Designing a minibinder against a YlbF family regulator

The target is a YlbF family regulator with this sequence: MIYDKARELAKAMAESEEYVSYKNAKEKAFANDTTKALLKEYMTLRIRMQGAMVSGQKDDEAMERLQKIGEVLQLNPDASAYLMAEYRLNTMLGDVYKILADGIDLDLGLSED

The starting minibinder has this sequence: FLEKYSRSQKILLLSIIRASTGYYGVYYFAYAASGDKKKAKEYKKISDKLEKIAEELERQIYS

Backbone model:
Amino acid sequence: MIYDKARELAKAMAESEEYVSYKNAKEKAFANDTTKALLKEYMTLRIRMQGAMVSGQKDDEAMERLQKIGEVLQLNPDASAYLMAEYRLNTMLGDVYKILADGIDLDLGLSED
Amino acid sequence: FLEKYSRSQKILLLSIIRASTGYYGVYYFAYAASGDKKKAKEYKKISDKLEKIAEELERQIYS
């Protein structure tokens, strides 16, 4: 029963507008090698910036490069569509896993143990 | 440290955090379900910290 419902959820997510749009947008944007390289650098810099924020540190180099690359990507319709689709997909994933986390209450694994 | 960033830079930082929400949710739950309490705790701690930063960014952006 539970694993059948898990498979139903995975199927619904795979058929969702968010996921289908993400796959289609990724395929189109990544078909151009220059666009792909810029997107990969942008995504790497986002991760670097997240690390800086968690550590309470500035990273002026990453910020400057993110802004410059972001301006170029924003003028590229395929890249813009991909980034928006990625954002929407990530929002859906976060919402789904929040529902699961609220329903199960896993705090015993995260307390002072 | 957020105060040094311009409004447009703060909006960019907020978008970076929001674009990763699903990532931390997926790995938090996967590690918790597999019994890796240390990794699950790490991901939840990072996620909570980024959420607080996002809330502060929203507050500063909207003044």
């Amino acid at each position: 029963m539970i694993y059948d419902k898990a498979r139903e959820l995975a199927k619904a997510m795979a058929e969702s507008e968010e996921y289908v749009s993400y796959k289609n947008a990724k395929e189109k944007a990544f078909a151009n090698d220059t666009t792909k390289a810029l997107l990969k650098e942008y995504m790497t810099l986002r991760i670097r910036m997240q690390g800086a924020m968690v550590s309470g540190q500035k990273d002026d180099e990453a910020m400057e490069r993110l802004q410059k690359i972001g301006e170029v990507l924003q003028l590229n319709p395929d890249a813009s569509a991909y980034l928006m689709a990625e954002y929407r997909l990530n929002t859906m994933l976060g919402d789904v896993y929040k529902i699961l986390a609220d329903g199960i209450d896993l705090d015993l694994g995260l307390s002072e143990d | 440290f957020l105060e040094k960033y311009s409004r447009s830079q703060k909006i960019l930082l907020l978008s970076i955090i929001r674009a990763s929400t699903g990532y931390y949710g997926v790995y938090y739950f996967a590690y918790a379900a597999s019994g890796d309490k240390k990794k699950a705790k790490e991901y939840k701690k990072i996620s909570d910290k980024l959420e607080k930063i996002a809330e502060e960014l929203e507050r500063q952006i909207y003044s």

All structures here are computer models, and every effect on binding is predicted from them rather than measured.

The starting design is our first template, the design on which substitutions are made. Its L12 rests on target L66, and its F29 on target Y97, L100 and L106. Would L12→Y with F29→A tighten or loosen the grip? Loosen it, the prediction says, so the template stays. Y12 adds hydrogen bonds to target Y42 and the L66 backbone, but A29 makes no lasting contact. The lost hydrophobic packing may outweigh the new bonds.

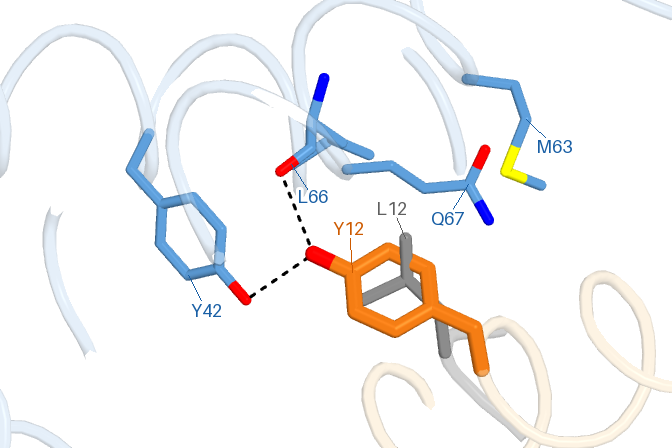
Binder L12→Y, with the old side chain in gray, the new one in orange, and target Y42, M63, L66 and Q67 in blue. Dashes in these pictures mark polar contacts in a single prediction; the text goes by what most predictions agree on, which may be fewer bonds.

Binder S20 grazes target Q50 and N90, G22 hydrogen-bonds through its backbone to that same N90, and Y43 has no stable partner. Does combining S20→D, G22→P and Y43→F improve binding, or is it a liability? It's a predicted liability. D20 gains a salt bridge to target R46, but binder T21 loses its backbone bond to target N90. Proline may also strain the helix.

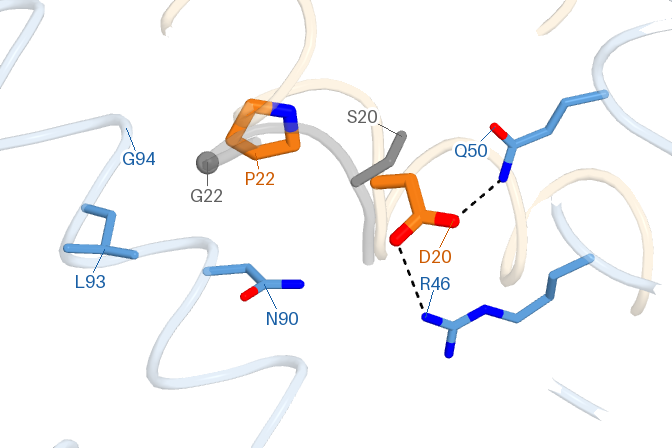
Binder S20→D and G22→P near target R46, Q50, N90 and G94.

Binder Y5 lies against target K58 and M63, L13 against target M49, M53 and M63, and V26 against target Y97. If your budget covers only variants that improve binding, does Y5→R, L13→F and V26→E qualify? It doesn't; predicted binding falls sharply. No reliable bound structure emerges, so contacts cannot explain why, though charges at formerly uncharged packing sites are plausible suspects.

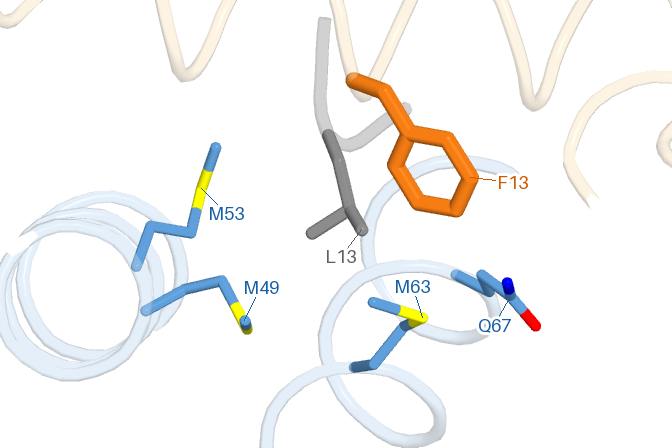
Binder L13→F among target M49, M53, M63 and Q67.

Binder K4 touches target K58, S15 and R18 flank target Y87, the serine only loosely, and V26 meets target Y97. Are K4→L, S15→R, R18→K and V26→M a good idea or a bad one? Neither, really. Computed binding holds steady, and the template stays. M26 settles on target L93 instead, while the others keep their partners, which may be why little changes.

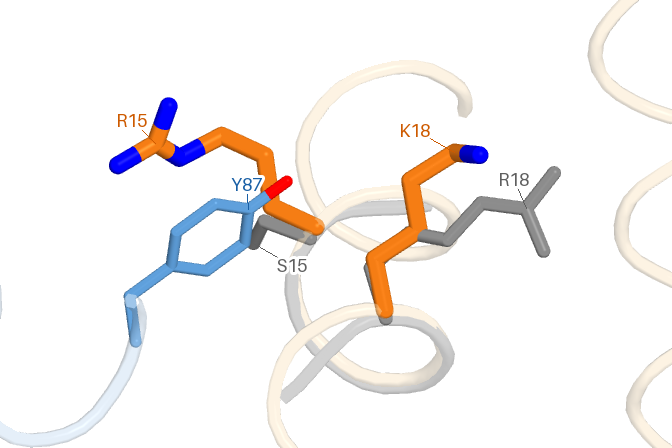
Binder R18→K and S15→R beside target Y87.

Binder L12 touches target L66, L13 the target's methionine cluster (M49, M53 and M63), Y28 target L110, and F29 target Y97, L100 and L106. Would L12→S, L13→V, Y28→Q and F29→W tighten or loosen the hold? Loosen it greatly, in the model. W29 keeps the same partners and Q28 hydrogen-bonds to target Y97, but S12 and V13 no longer reach target L66 and M49, respectively. The shorter side chains probably leave that greasy surface underfilled.

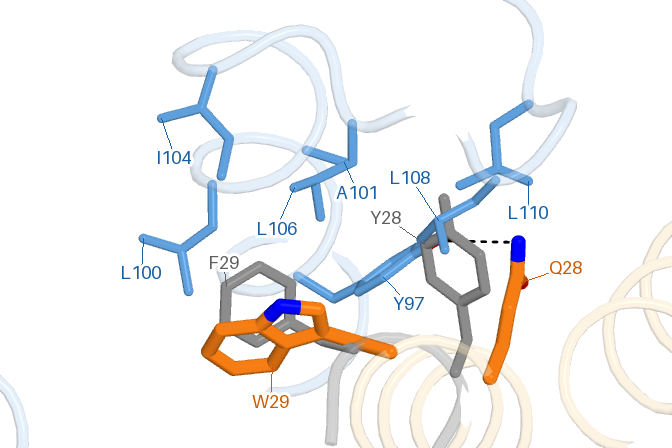
Binder F29→W and Y28→Q with target Y97, L100, L106 and L110.

Binder Q9 leans on target M63 and hydrogen-bonds to target Q67, while Y28 and, faintly, A40 touch target L110. Do Q9→R, Y28→H and A40→G improve binding, or are they a liability? A liability, by prediction. R9 keeps both partners and H28 adds a hydrogen bond to target Y97, so the contacts don't explain the drop. Glycine may destabilize the second helix.

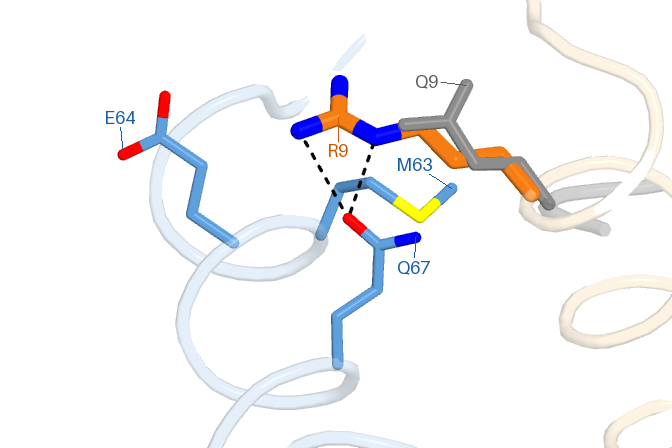
Binder Q9→R next to target M63, E64 and Q67.

Binder K4 sits against target K58, S15 skims target Y87, and the A19 backbone bonds to target N90. On a budget for improvements only, do K4→E, S15→R and A19→S qualify? They do; predicted binding goes up, and this becomes the template. E4 forms a salt bridge with target K58, R15 settles onto target Y87, and S19 keeps the backbone bond. Binder K41 also pairs with target D113. Replacing like charges with opposite ones plausibly helps, though the step doesn't isolate that effect.

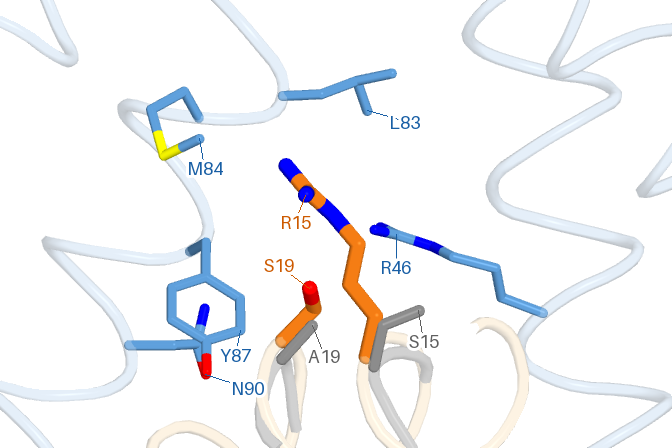
Binder A19→S and S15→R with target R46, Y87 and N90.

In this template, the Y23 backbone bonds to target N90, V26 touches target L93, K41 pairs with target D113, and I53 meets target M53. Are Y23→K, V26→M, K41→R and I53→V a good idea or a bad one? A good idea; modelled affinity rises, and all four join the template. M26 spans target L93, V96 and Y97, R41 shifts to target L110 and the S111 backbone, and the others keep their partners. Fuller packing by methionine may contribute, although V26→M was also part of an earlier neutral step.

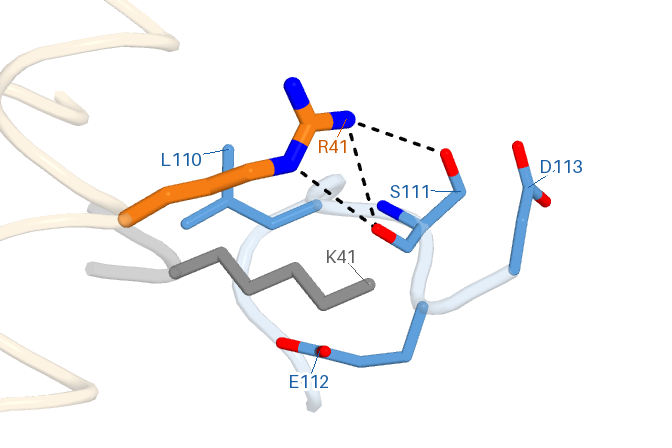
Binder K41→R along target L110, S111, E112 and D113.

Binder L13 sits in the methionine cluster, R15 on target Y87, and V53 on target M53. Would L13→Y, R15→E and V53→M tighten or loosen the grip? Loosen it considerably, the model suggests. Y13 still reaches the methionines, but E15 leaves target Y87 for Y42, and binder F1 and E4 lose packing. Tyrosine's bulk and hydroxyl may suit the cluster poorly.

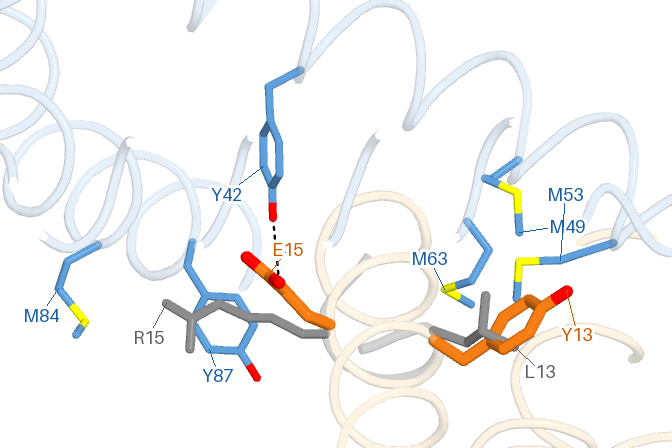
Binder L13→Y and R15→E with target Y42, M49, M53, M63 and Y87.

Binder L13 occupies that same cluster and the K23 backbone bonds to target N90, while K37 and A40 lack steady partners. Do L13→R, K23→M, K37→A and A40→L improve binding, or are they a liability? A severe liability, as computed. The binder cannot be placed with confidence, so any reason is a guess, but burying arginine among methionines should be costly.

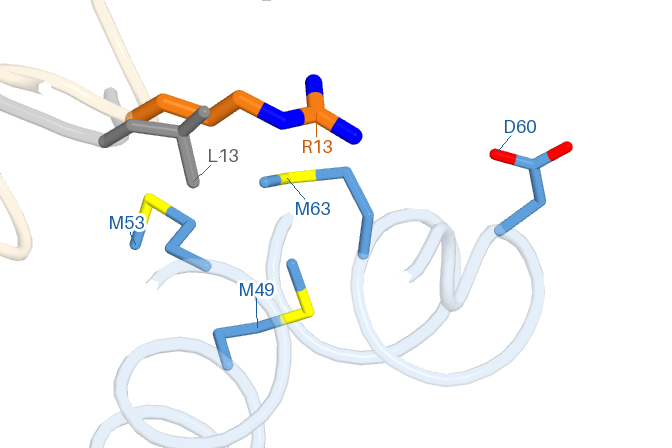
Binder L13→R near target M49, M53, D60 and M63.

Binder Q9 touches target M63, and G25 only brushes target Y97. If you can afford only improvements, does Q9→T with G25→W qualify? It doesn't; expected binding goes down. T9 hydrogen-bonds to target Q67 and W25 spreads over target G94, Y97, K98 and A101, yet binder F1, E4 and Y5 all lose contacts. The large ring may shift the binder at the expense of its N-terminal loop.

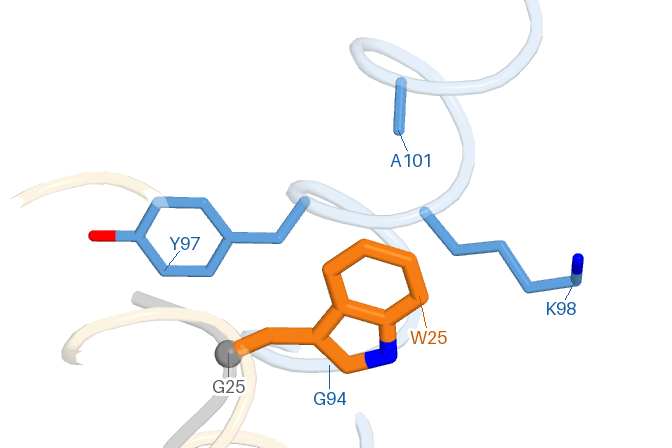
Binder G25→W beside target G94, Y97, K98 and A101.

Binder Q9 meets target M63, and F29 covers target Y97, L100, A101 and L108. R41 holds target L110 and S111, and L50 lies on target Q50, M53 and V54. Are Q9→E, F29→I, R41→E and L50→Y a good idea or a bad one? A bad idea; predicted binding drops steeply. E41 lands near target E112, where repulsion is likely. Y50 bonds to target Q50 as binder Y24 lets go of it, suggesting competition, and I29 covers less surface.

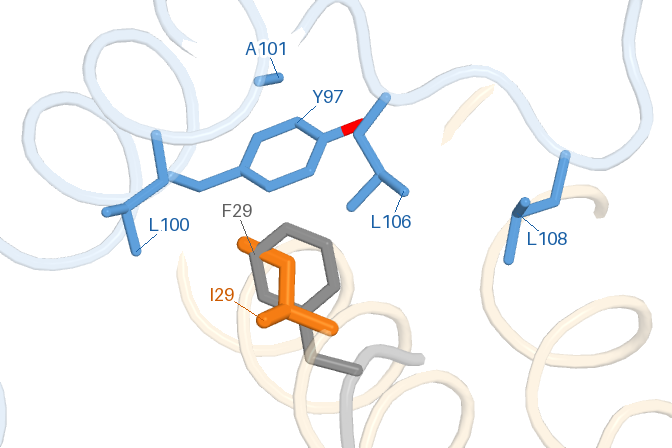
Binder F29→I with target Y97, L100, A101 and L108.

Binder F1 touches target M53, G56 and Q57, and Y5 engages target K58, D59 and M63. S19 grazes target R46, Y87 and N90, and K49 rests on target V54. Would F1→N, Y5→E, S19→L and K49→Y tighten or loosen the hold? Loosen it a great deal, by prediction. L19 and Y49 add contacts, but N1 has no steady partner, and E5 trades tyrosine's packing for a salt bridge to target K58. Losing that ring may be the main cost.

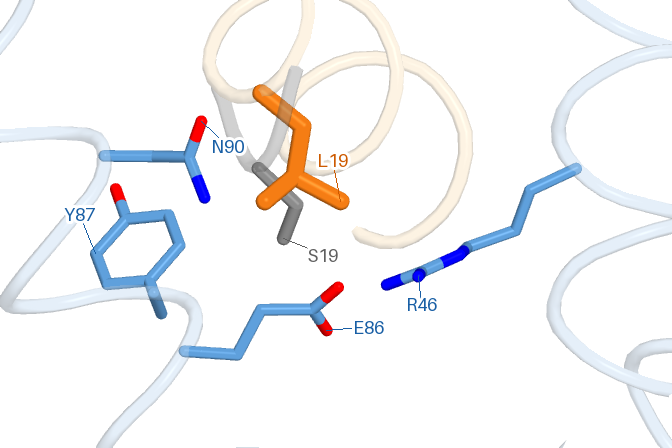
Binder S19→L among target R46, E86, Y87 and N90.

Binder Y5 lies on target K58 and M63, the G22 backbone bonds to target N90, Y24 bonds to target Q50, and G25 skims target Y97. Do Y5→V, G22→W, Y24→H and G25→F improve binding, or are they a liability? A major liability, in the model. W22 and F25 both reach target Y97 and H24 keeps its bond, but V5 disengages, K23 loses target N90, and M26 loses target L93. Large rings in place of glycines may prevent a close approach.

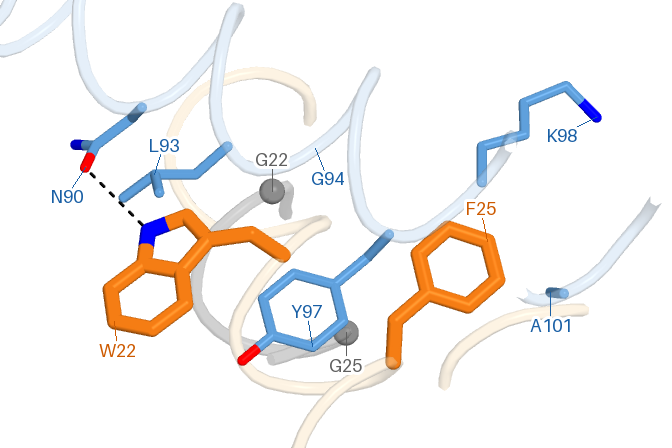
Binder G22→W and G25→F along target N90, L93, Y97, K98 and A101.

Binder L12 rests on target L66, I16 on target R46 and Q50, and I17 on target M53. With funds for improvements alone, do L12→Y, I16→K and I17→V make the cut? They don't; computed binding plunges. There is no trustworthy bound structure to inspect, but lysine at position 16 would replace a hydrophobic contact with a positive charge beside target R46.

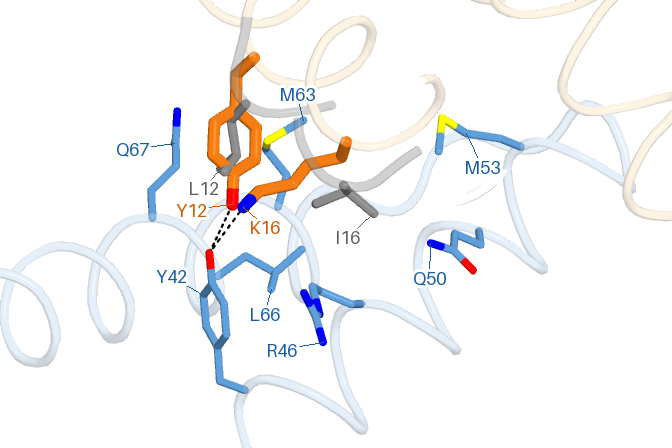
Binder L12→Y and I16→K with target Y42, R46, Q50 and L66.

Binder F1 lies against target M53, G56 and Q57, and F29 against target Y97, L100, A101 and L108. Is F1→S with F29→I a good idea or a bad one? A good idea; predicted affinity rises, and both enter the template. S1 has no lasting contact and I29 touches target Y97 and L106, so the contacts don't explain the gain. Neither ring appears essential, which suggests that F29→I alone did not cause the steep drop seen earlier.

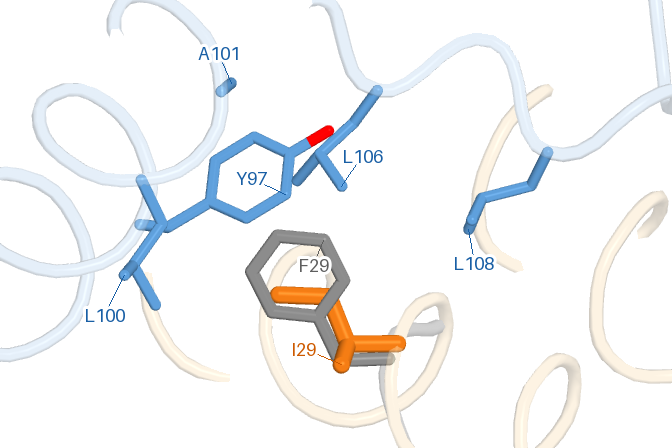
Binder F29→I beside target Y97, L100, L106 and L108.

Binder Q9 now touches target M63 and bonds to target Q67, and S20 bonds to target Q50. G22 brushes target N90, L93 and G94, and K49 meets target V54. Would Q9→S, S20→Q, G22→I and K49→M tighten or loosen the grip? Loosen it drastically, the prediction says. No dependable complex results, leaving the cause open, though positions 20 and 22 may lack room for larger side chains.

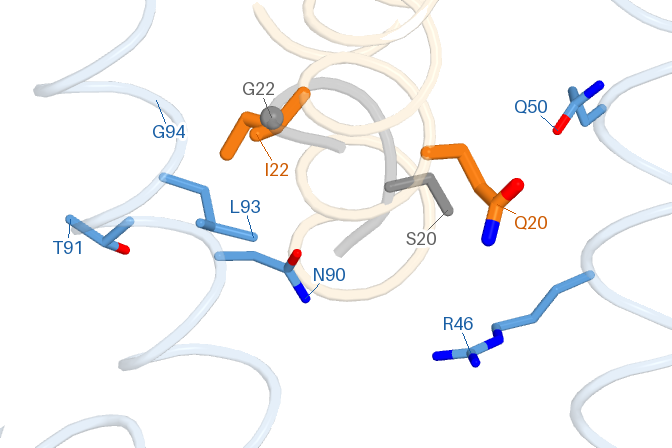
Binder G22→I and S20→Q near target R46, Q50, N90, L93 and G94.

Binder E4 forms a salt bridge with target K58, and M26 covers target L93, V96 and Y97. Does E4→D with M26→W improve binding, or is it a liability? Neither; it's predicted to be neutral, so the template stays. W26 adds target L100 and a hydrogen bond to the target L93 backbone, while the shorter D4 loses the salt bridge. Gains and losses may cancel.

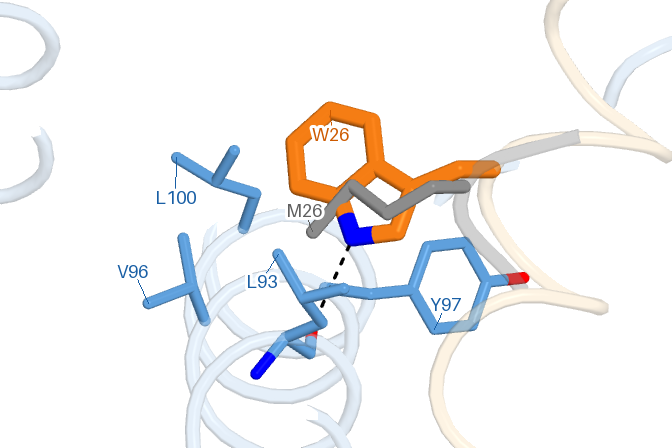
Binder M26→W with target L93, V96, Y97 and L100.

Binder Q9 engages target M63 and Q67, and S20 hydrogen-bonds to target Q50. If only improvements earn a place in the budget, does Q9→Y with S20→E qualify? It doesn't; expected binding falls heavily. The model finds no convincing placement, so there are no contacts to consult, but both larger side chains may crowd their sites.

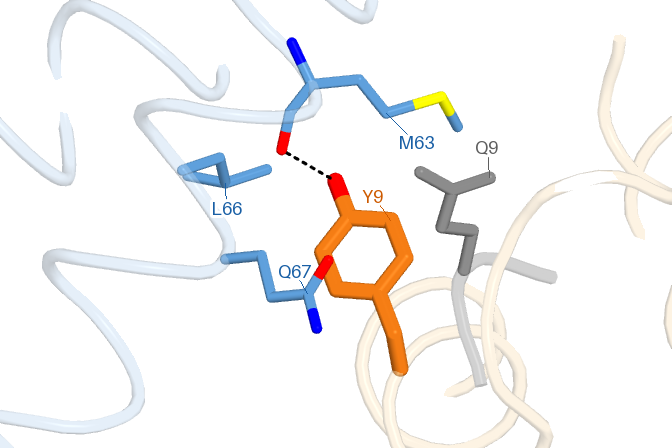
Binder Q9→Y next to target M63, L66 and Q67.

The best design overall carries F1→S, K4→E, S15→R, A19→S, Y23→K, V26→M, F29→I, K41→R and I53→V. It is predicted to bind far better than the start, and its interface is modelled with confidence.

Its sequence is: SLEEYSRSQKILLLRIIRSSTGKYGMYYIAYAASGDKKKAREYKKISDKLEKVAEELERQIYS

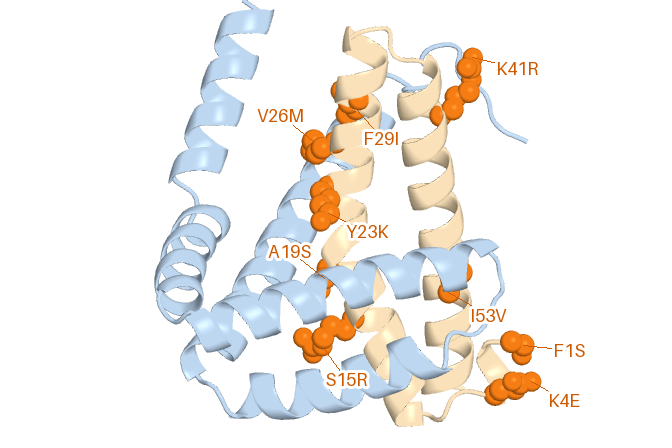
The final complex, with the target in pale blue, the binder in pale orange, and side chains that differ from the start as orange spheres.

What does this target want from a binder? Every step combines substitutions, so single-position lessons remain inferences. The predictions favor aliphatic side chains against the target's methionine cluster, supplied by binder L13, I16 and I17 and supported by L50 and V53. Every step that replaces L13, whether with something smaller, aromatic or charged, fares far worse. The target's other hydrophobic surface, from L93 to L110, suits methionine at binder position 26, tyrosine at 28 and isoleucine at 29, with tryptophan apparently tolerated at 26.

Around these patches, the predictions favor binder E4 opposite target K58, Y5 over target K58 and M63, and Q9 bonded to target Q67. They also favor arginines at binder positions 15 and 18 against target Y87, binder S20 and Y24 bonded to target Q50, and a backbone close enough to bond to target N90.

They disfavor enlarging binder S20, G22 or G25, removing the ring of Y5, putting charges at binder positions 13, 16 or 26, and placing an acid at 41 near target E112. Extra local contacts often bring no predicted gain when contacts elsewhere are lost.